Researcher: The target is 6-carboxy-5,6,7,8-tetrahydropterin synthase from Nosocomiicoccus, and the binder is a nanobody.

Target sequence: MFYNYEITKEFHFSASHQLDYLPEGHQCKRLHGHNYIVKVTLGSDELNDDGFVTDFGLLKPIKVFIDENLNHRHLNDVFDFKTTSENIAKFFYEKIKNELNMDNVVEVAVSETPKTSARYRELR

Starting nanobody: QVQLQESGGGLVQPGGSLRLSCAASGFSLKLYGMSWVRQAPGEGREWVSAIRSDTGTTYYADSVKGRFTIARDNVKNTLYLLMDSLKSDDTAVYYCARNQLASERIGSIDIWGQGTQVTVSS

Folding the sequences together gives this model.
């Protein structure tokens, strides 16, 4: 099921990580860095009185979290989970939906490169 | 909408056992470190035990080592504290807590439960 209107905001950060549990020879086992893009999609069937789905300013706590904890950091020191784009997407989705109380979040996508993306969403 | 709900506290005699449960809602336990913290009457909060995210590595305060066991059920999204060989010094309110980031310290806790009373008396 889809909303009539959807909007997306991007957040960017650069960080290093390594996936130590992977087999010897796998590129991601080595220490490496990415320019991460986090895309948050929000939806609504109707617009508010100002013609918006929602005010993007309500996502400011996400920017603050990224700037204080993720940007220019080693993610293995920050997150207590395997730092795949899939897990990072779920982490942000749950934070936005349940901690920022934005029930209209549709999806979070996390990209490590311009050519790849991992997305998390829940059934409506 | 995130919540931690403890249960299983009560009155028990020395040497007895209790199992505390902590149901989590609004987040996946496997993405966070989780802790048990207790507060005895008139005392500060004392860290008791922690379990790291999906790896399951466990940590214990020296005062409870060998007697308490922390466990997690990711399917039920529930944290447990199994307490054996209880002593009067274990009397406290026990809190389930979520660690915000990769840390087991009280200072990294961002979500607290309401607490459940454990009373050990003869």
């Amino acid at each position: 099921m889809f909303y009539n209107y959807e909007i997306t905001k991007e957040f960017h950060f650069s960080a290093s990580h390594q996936l130590d549990y992977l087999p010897e020879g796998h590129q991601c086992k080595r220490l490496h860095g990415h320019n991460y893009i986090v895309k948050v999609t929000l939806g609504s069937d109707e617009l508010n009185d100002d013609g918006f789905v929602t005010d993007f300013g309500l996502l400011k706590p996400i920017k603050v979290f990224i700037d204080e904890n993720l940007n220019h950091r080693h993610l293995n020191d920050v997150f207590d989970f395997k730092t795949t784009s899939e897990n990072i997407a779920k982490f942000f989705y749950e934070k936005i939906k349940n901690e920022l109380n934005m029930d209209n979040v549709v999806e979070v996508a996390v990209s490590e490169t311009p050519k790849t993306s991992a997305r998390y969403r829940e059934l409506r | 909408q995130v919540q931690l709900q403890e249960s299983g506290g009560g009155l028990v005699q020395p040497g007895g056992s209790l199992r505390l449960s902590c149901a989590a809602s609004g987040f996946s336990l496997k993405l966070y470190g989780m802790s048990w913290v207790r507060q005895a009457p008139g005392e500060g909060r004392e860290w008791v035990s922690a379990i790291r995210s999906d790896t399951g590595t466990t940590y214990y305060a020296d005062s409870v080592k060998g007697r308490f066991t922390i466990a997690r059920d990711n399917v039920k999204n529930t944290l447990y504290l199994l307490m054996d060989s209880l002593k009067s010094d274990d009397t406290a309110v026990y809190y389930c807590a979520r660690n915000q980031l990769a840390s087991e310290r009280i200072g990294s806790i961002d979500i607290w439960g309401q607490g459940t009373q454990v009373t050990v008396s003869s």

Where do they meet?

Modeller: The site combines target helix residues, including F65, V78, F91 and E99, with loop residues such as D80 and F81. All structures and outcomes here come from computation, not from experiment. Numbering runs sequentially along each chain, without an antibody scheme.

Researcher: With the start as our working design, what does Y32→I in CDR1 do?

Modeller: The modelled interaction gets much weaker. Y32 rests against target F91, while the isoleucine candidate has no reliable placement. A shorter, branched side chain probably cannot reproduce the packing between aromatic rings.

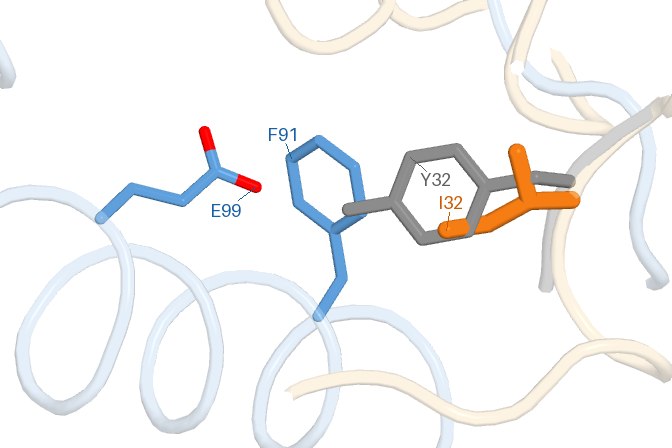
Y32→I overlaid on the earlier pose near target F91 and E99, with the old side chain gray, the new one orange and target residues blue. These views use one predicted model apiece and draw its polar contacts as dashes; some don't hold up in repeat predictions, and the text doesn't count them.

Researcher: And L31→V, next door?

Modeller: It weakens the predicted interaction sharply. L31 nestles among target F81, N87, K90 and F91. With valine the pose is uncertain; being one carbon shorter, it may fail to fill that space.

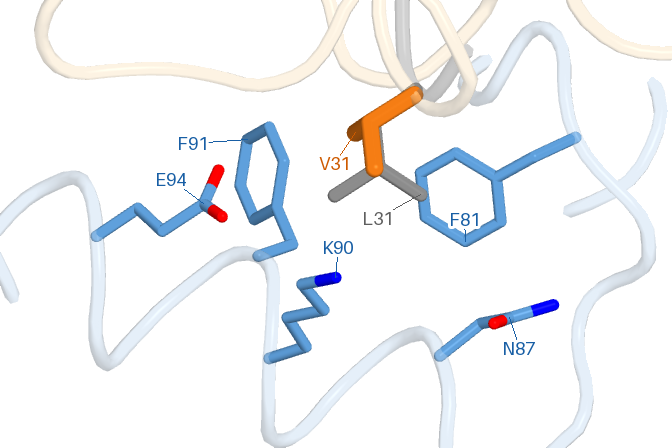
L31→V overlaid on the earlier pose, with target F81, N87, K90, F91 and E94.

Researcher: What about S53→T in CDR2?

Modeller: Predicted binding is far weaker. S53 lies against target D80, with hydrogen bonds involving each residue's backbone. Threonine keeps a hydroxyl but yields no dependable pose, so its extra methyl may crowd this close fit.

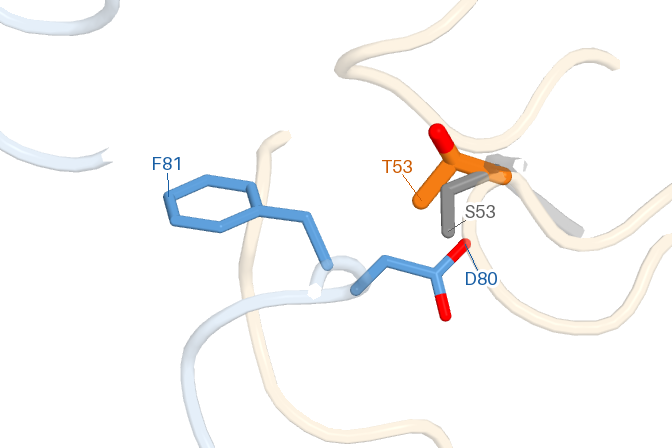
S53→T overlaid on the earlier pose, beside target D80 and F81.

Researcher: And S53→N?

Modeller: The modelled interaction weakens, though less severely. Asparagine still hydrogen-bonds to the backbone of target D80 and adds packing against F81, but the bond from its own backbone disappears. Both replacements suggest that serine's small size matters.

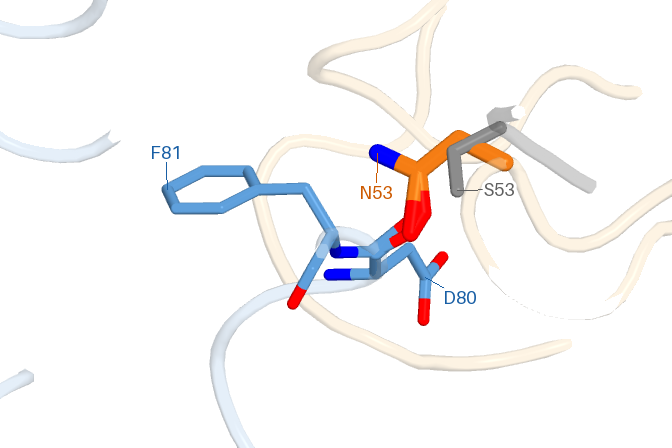
S53→N with target D80 and F81.

Researcher: How does S28→K in CDR1 fare?

Modeller: It gives a much weaker modelled interaction. S28 hydrogen-bonds to target K90 and E94. This candidate cannot be placed confidently, perhaps because lysine replaces a compact hydroxyl with a long, positive side chain beside target K90.

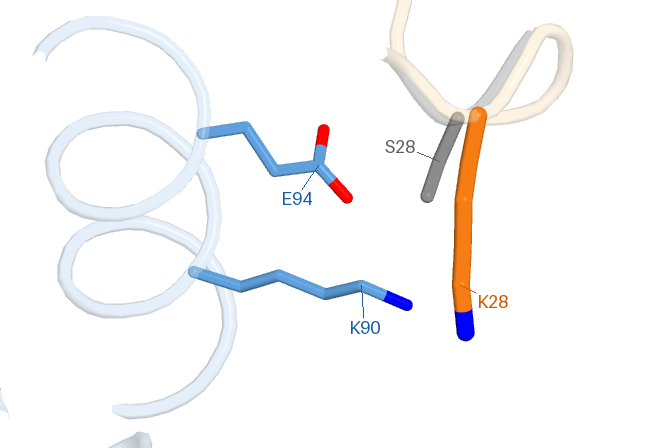
S28→K overlaid on the earlier pose, near target K90 and E94.

Researcher: What happens with G26→D in the same loop?

Modeller: Predicted strength is about unchanged, so the working design stays. Aspartate keeps glycine's backbone hydrogen bond to target N98 and adds packing there. However, binder Q1 loses its backbone bond to that residue, and binder V2 leaves target E99. The gain and losses may cancel.

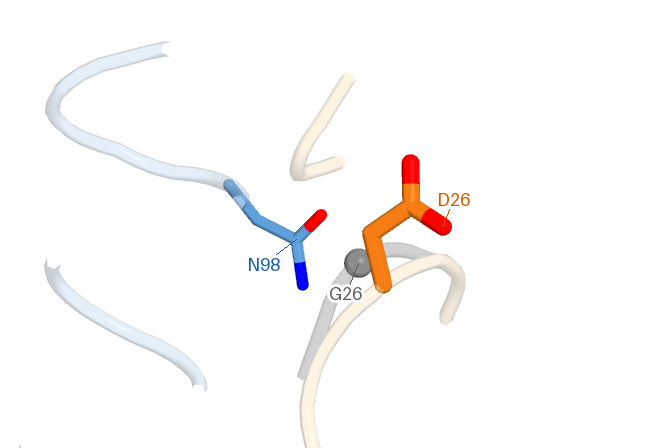
G26→D beside target N98.

Researcher: And R98→T in CDR3?

Modeller: The computed interaction becomes far weaker. Binder R98 forms a salt bridge with target E99. Threonine has neither the charge nor the reach for that, which may be why no convincing pose emerges.

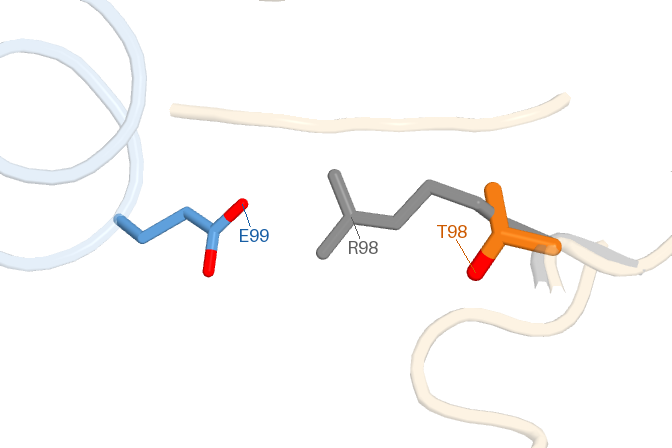
R98→T overlaid on the earlier pose, with target E99.

Researcher: What does R52→Q do in CDR2?

Modeller: It greatly weakens the modelled interaction. R52 lies against target D80 and forms a salt bridge with it. Glutamine is polar but neutral, and the pose becomes unreliable, suggesting that charge pairing matters here.

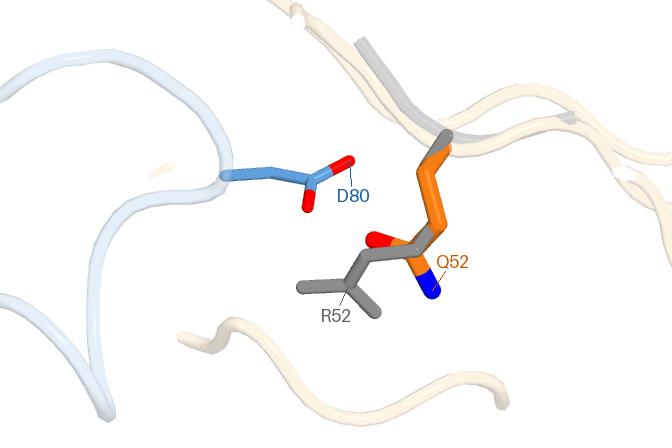
R52→Q overlaid on the earlier pose, with target D80.

Researcher: How about L101→F in CDR3?

Modeller: The modelled interaction gets much stronger, and this candidate becomes the working design. Phenylalanine touches the same target residues as leucine: F65, N69 and V78. Its broader ring probably covers this largely hydrophobic patch more fully and offers F65 an aromatic partner.

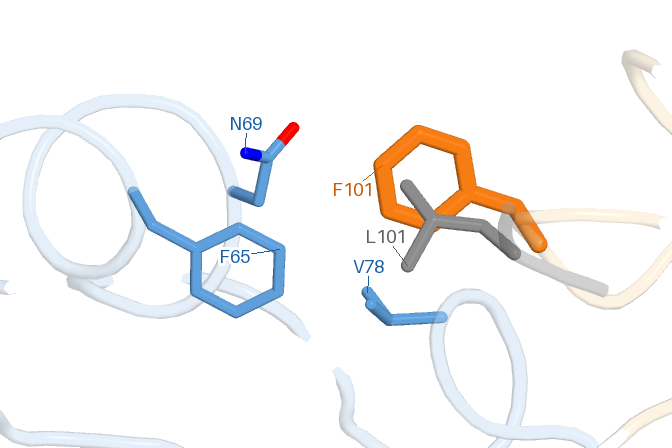
L101→F with target F65, N69 and V78.

Researcher: On that background, what does S28→T do?

Modeller: Predicted binding weakens. Threonine retains the hydrogen bonds to target K90 and E94 and adds packing against K90, while binder K30 no longer sits near that like charge. These contacts look favorable and do not explain the result.

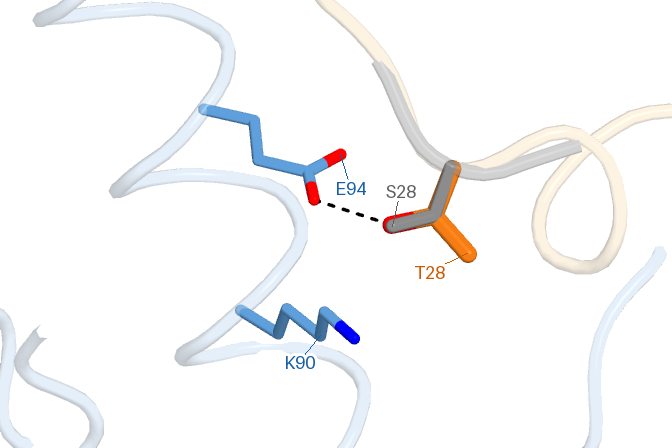
S28→T with target K90 and E94.

Researcher: And A102→S in CDR3?

Modeller: A weaker modelled interaction results. Serine preserves alanine's backbone bond with target V78 and packing against D80, and adds hydrogen bonds to the target backbone at N76, D77 and F79. Burying a hydroxyl may cost more than those bonds repay. Binder D54 also now sits near target D80, a possible source of repulsion.

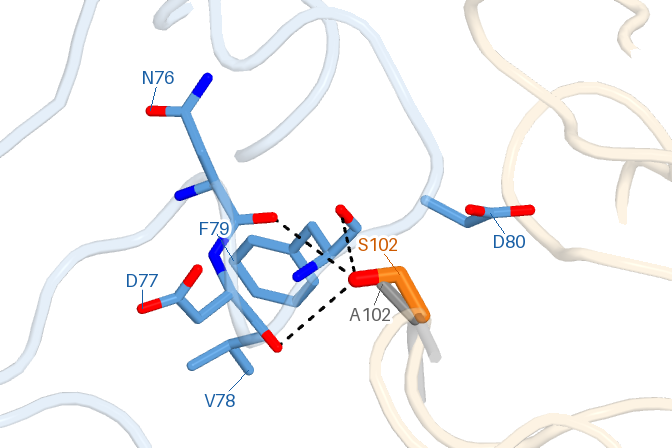
A102→S with target N76, D77, V78, F79 and D80.

Researcher: What about G33→L in CDR1?

Modeller: That weakens the computed interaction. Glycine's backbone hydrogen bond to target D80 gives way to leucine packing against it. A bulky hydrocarbon is probably a poor substitute for a polar contact with this acidic residue.

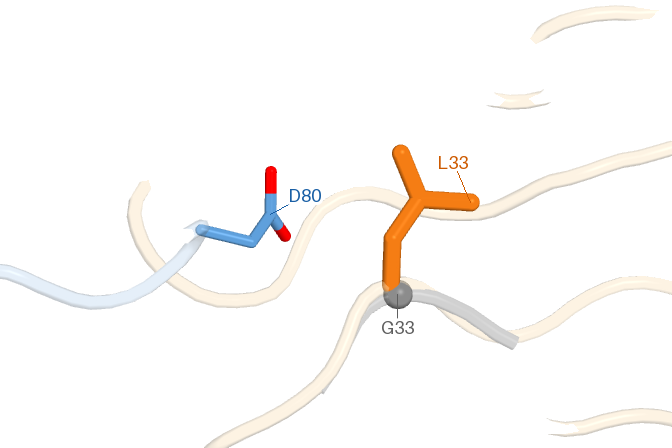
G33→L beside target D80.

Researcher: How does G107→D in CDR3 fare?

Modeller: Predicted binding gets stronger, so D107 joins F101 in the working design. Neither glycine nor aspartate touches the target consistently, leaving the gain unexplained by contacts. An effect on loop shape or overall charge is possible.

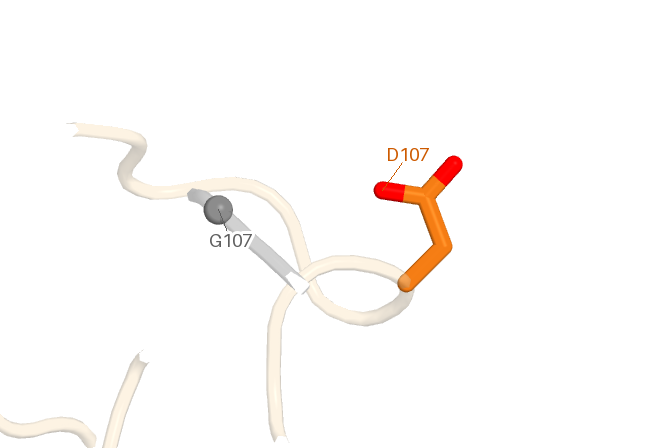
G107→D with the old binder overlaid on the new pose and no target residue close enough to draw.

Researcher: And R98→F?

Modeller: The modelled interaction is much weaker, with no trustworthy pose. In the working design, binder R98 pairs with target E99 while lying near the positive target K95. Phenylalanine would remove both attraction and repulsion. Together with the threonine result, this suggests that the salt bridge matters more and that bulk cannot replace it.

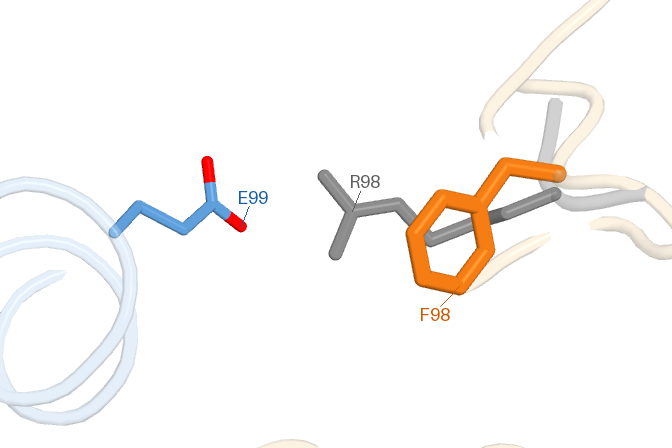
R98→F overlaid on the earlier pose, with target E99.

Researcher: What happens with G26→T?

Modeller: It weakens predicted binding. The backbone bond to target N98 survives, but binder Q1 loses its backbone pairing there, and binder V2 loses contact with target N98 and E99. Like aspartate, threonine seems to displace the nanobody's N-terminus, but it adds no packing of its own. A new contact between binder A102 and target D77 apparently does not compensate.

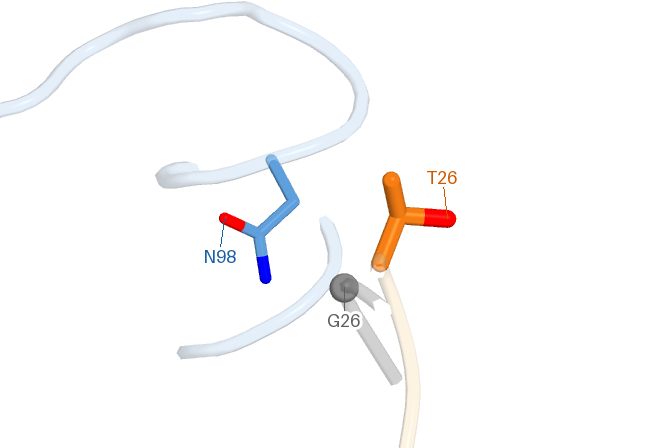
G26→T beside target N98.

Researcher: And D54→S in CDR2?

Modeller: The modelled interaction strengthens, and the replacement is kept. Aspartate has a backbone bond with target D80 and rests against F81 and K82. Serine keeps that bond and the F81 contact, gives up K82, and adds hydrogen bonds and packing with D80. Removing a negative charge probably lets it approach this acidic residue more closely. Elsewhere, binder A102 gains contact with target D77, and binder R98 is no longer near target K95.

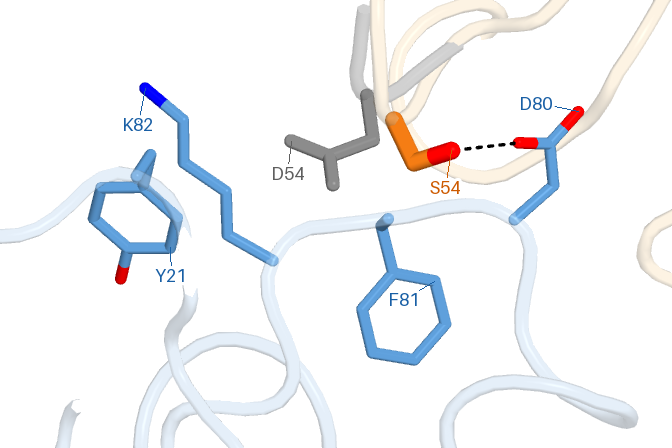
D54→S with target Y21, D80, F81 and K82.

Researcher: Which candidate ranks highest overall?

Modeller: The one carrying L101→F + G107→D + D54→S, whose predicted interaction is far stronger than the starting nanobody's.

Its sequence: QVQLQESGGGLVQPGGSLRLSCAASGFSLKLYGMSWVRQAPGEGREWVSAIRSSTGTTYYADSVKGRFTIARDNVKNTLYLLMDSLKSDDTAVYYCARNQFASERIDSIDIWGQGTQVTVSS

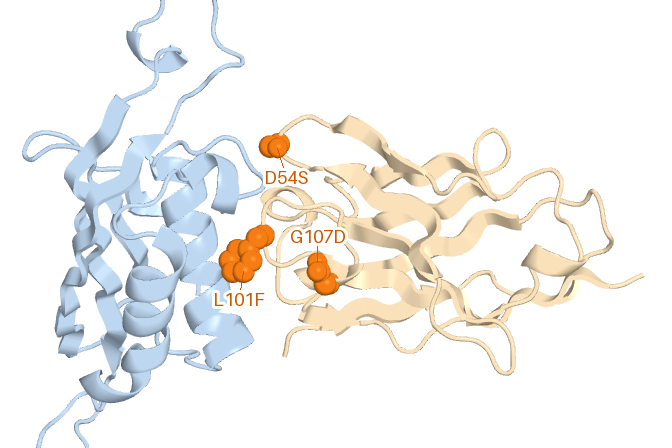
The whole final complex, with the target pale blue, the binder pale orange and side chains that differ from the start as orange spheres.

Researcher: What does this target want from a binder?

Modeller: The predictions favor well-filled hydrophobic patches: phenylalanine at binder position 101 against target F65 and V78, and binder L31 and Y32 around target F91. Shorter, branched replacements at those last two positions fare badly.

They also favor arginines at binder positions 52 and 98, paired with target D80 and E99 respectively. Around target D80, the other preferred binder residues are small and allow backbone hydrogen bonds: G33, S53, S54 and A102. Binder S28 suits target K90 and E94, binder position 26 accepts glycine or aspartate, and D107 helps without a steady contact.

The predictions argue against removing either salt bridge, enlarging those small residues near target D80, putting a negative charge beside it, or placing threonine at binder positions 26, 28 or 53. Extra contacts alone do not ensure a stronger modelled interaction, so each side chain should match the size and charge of its site.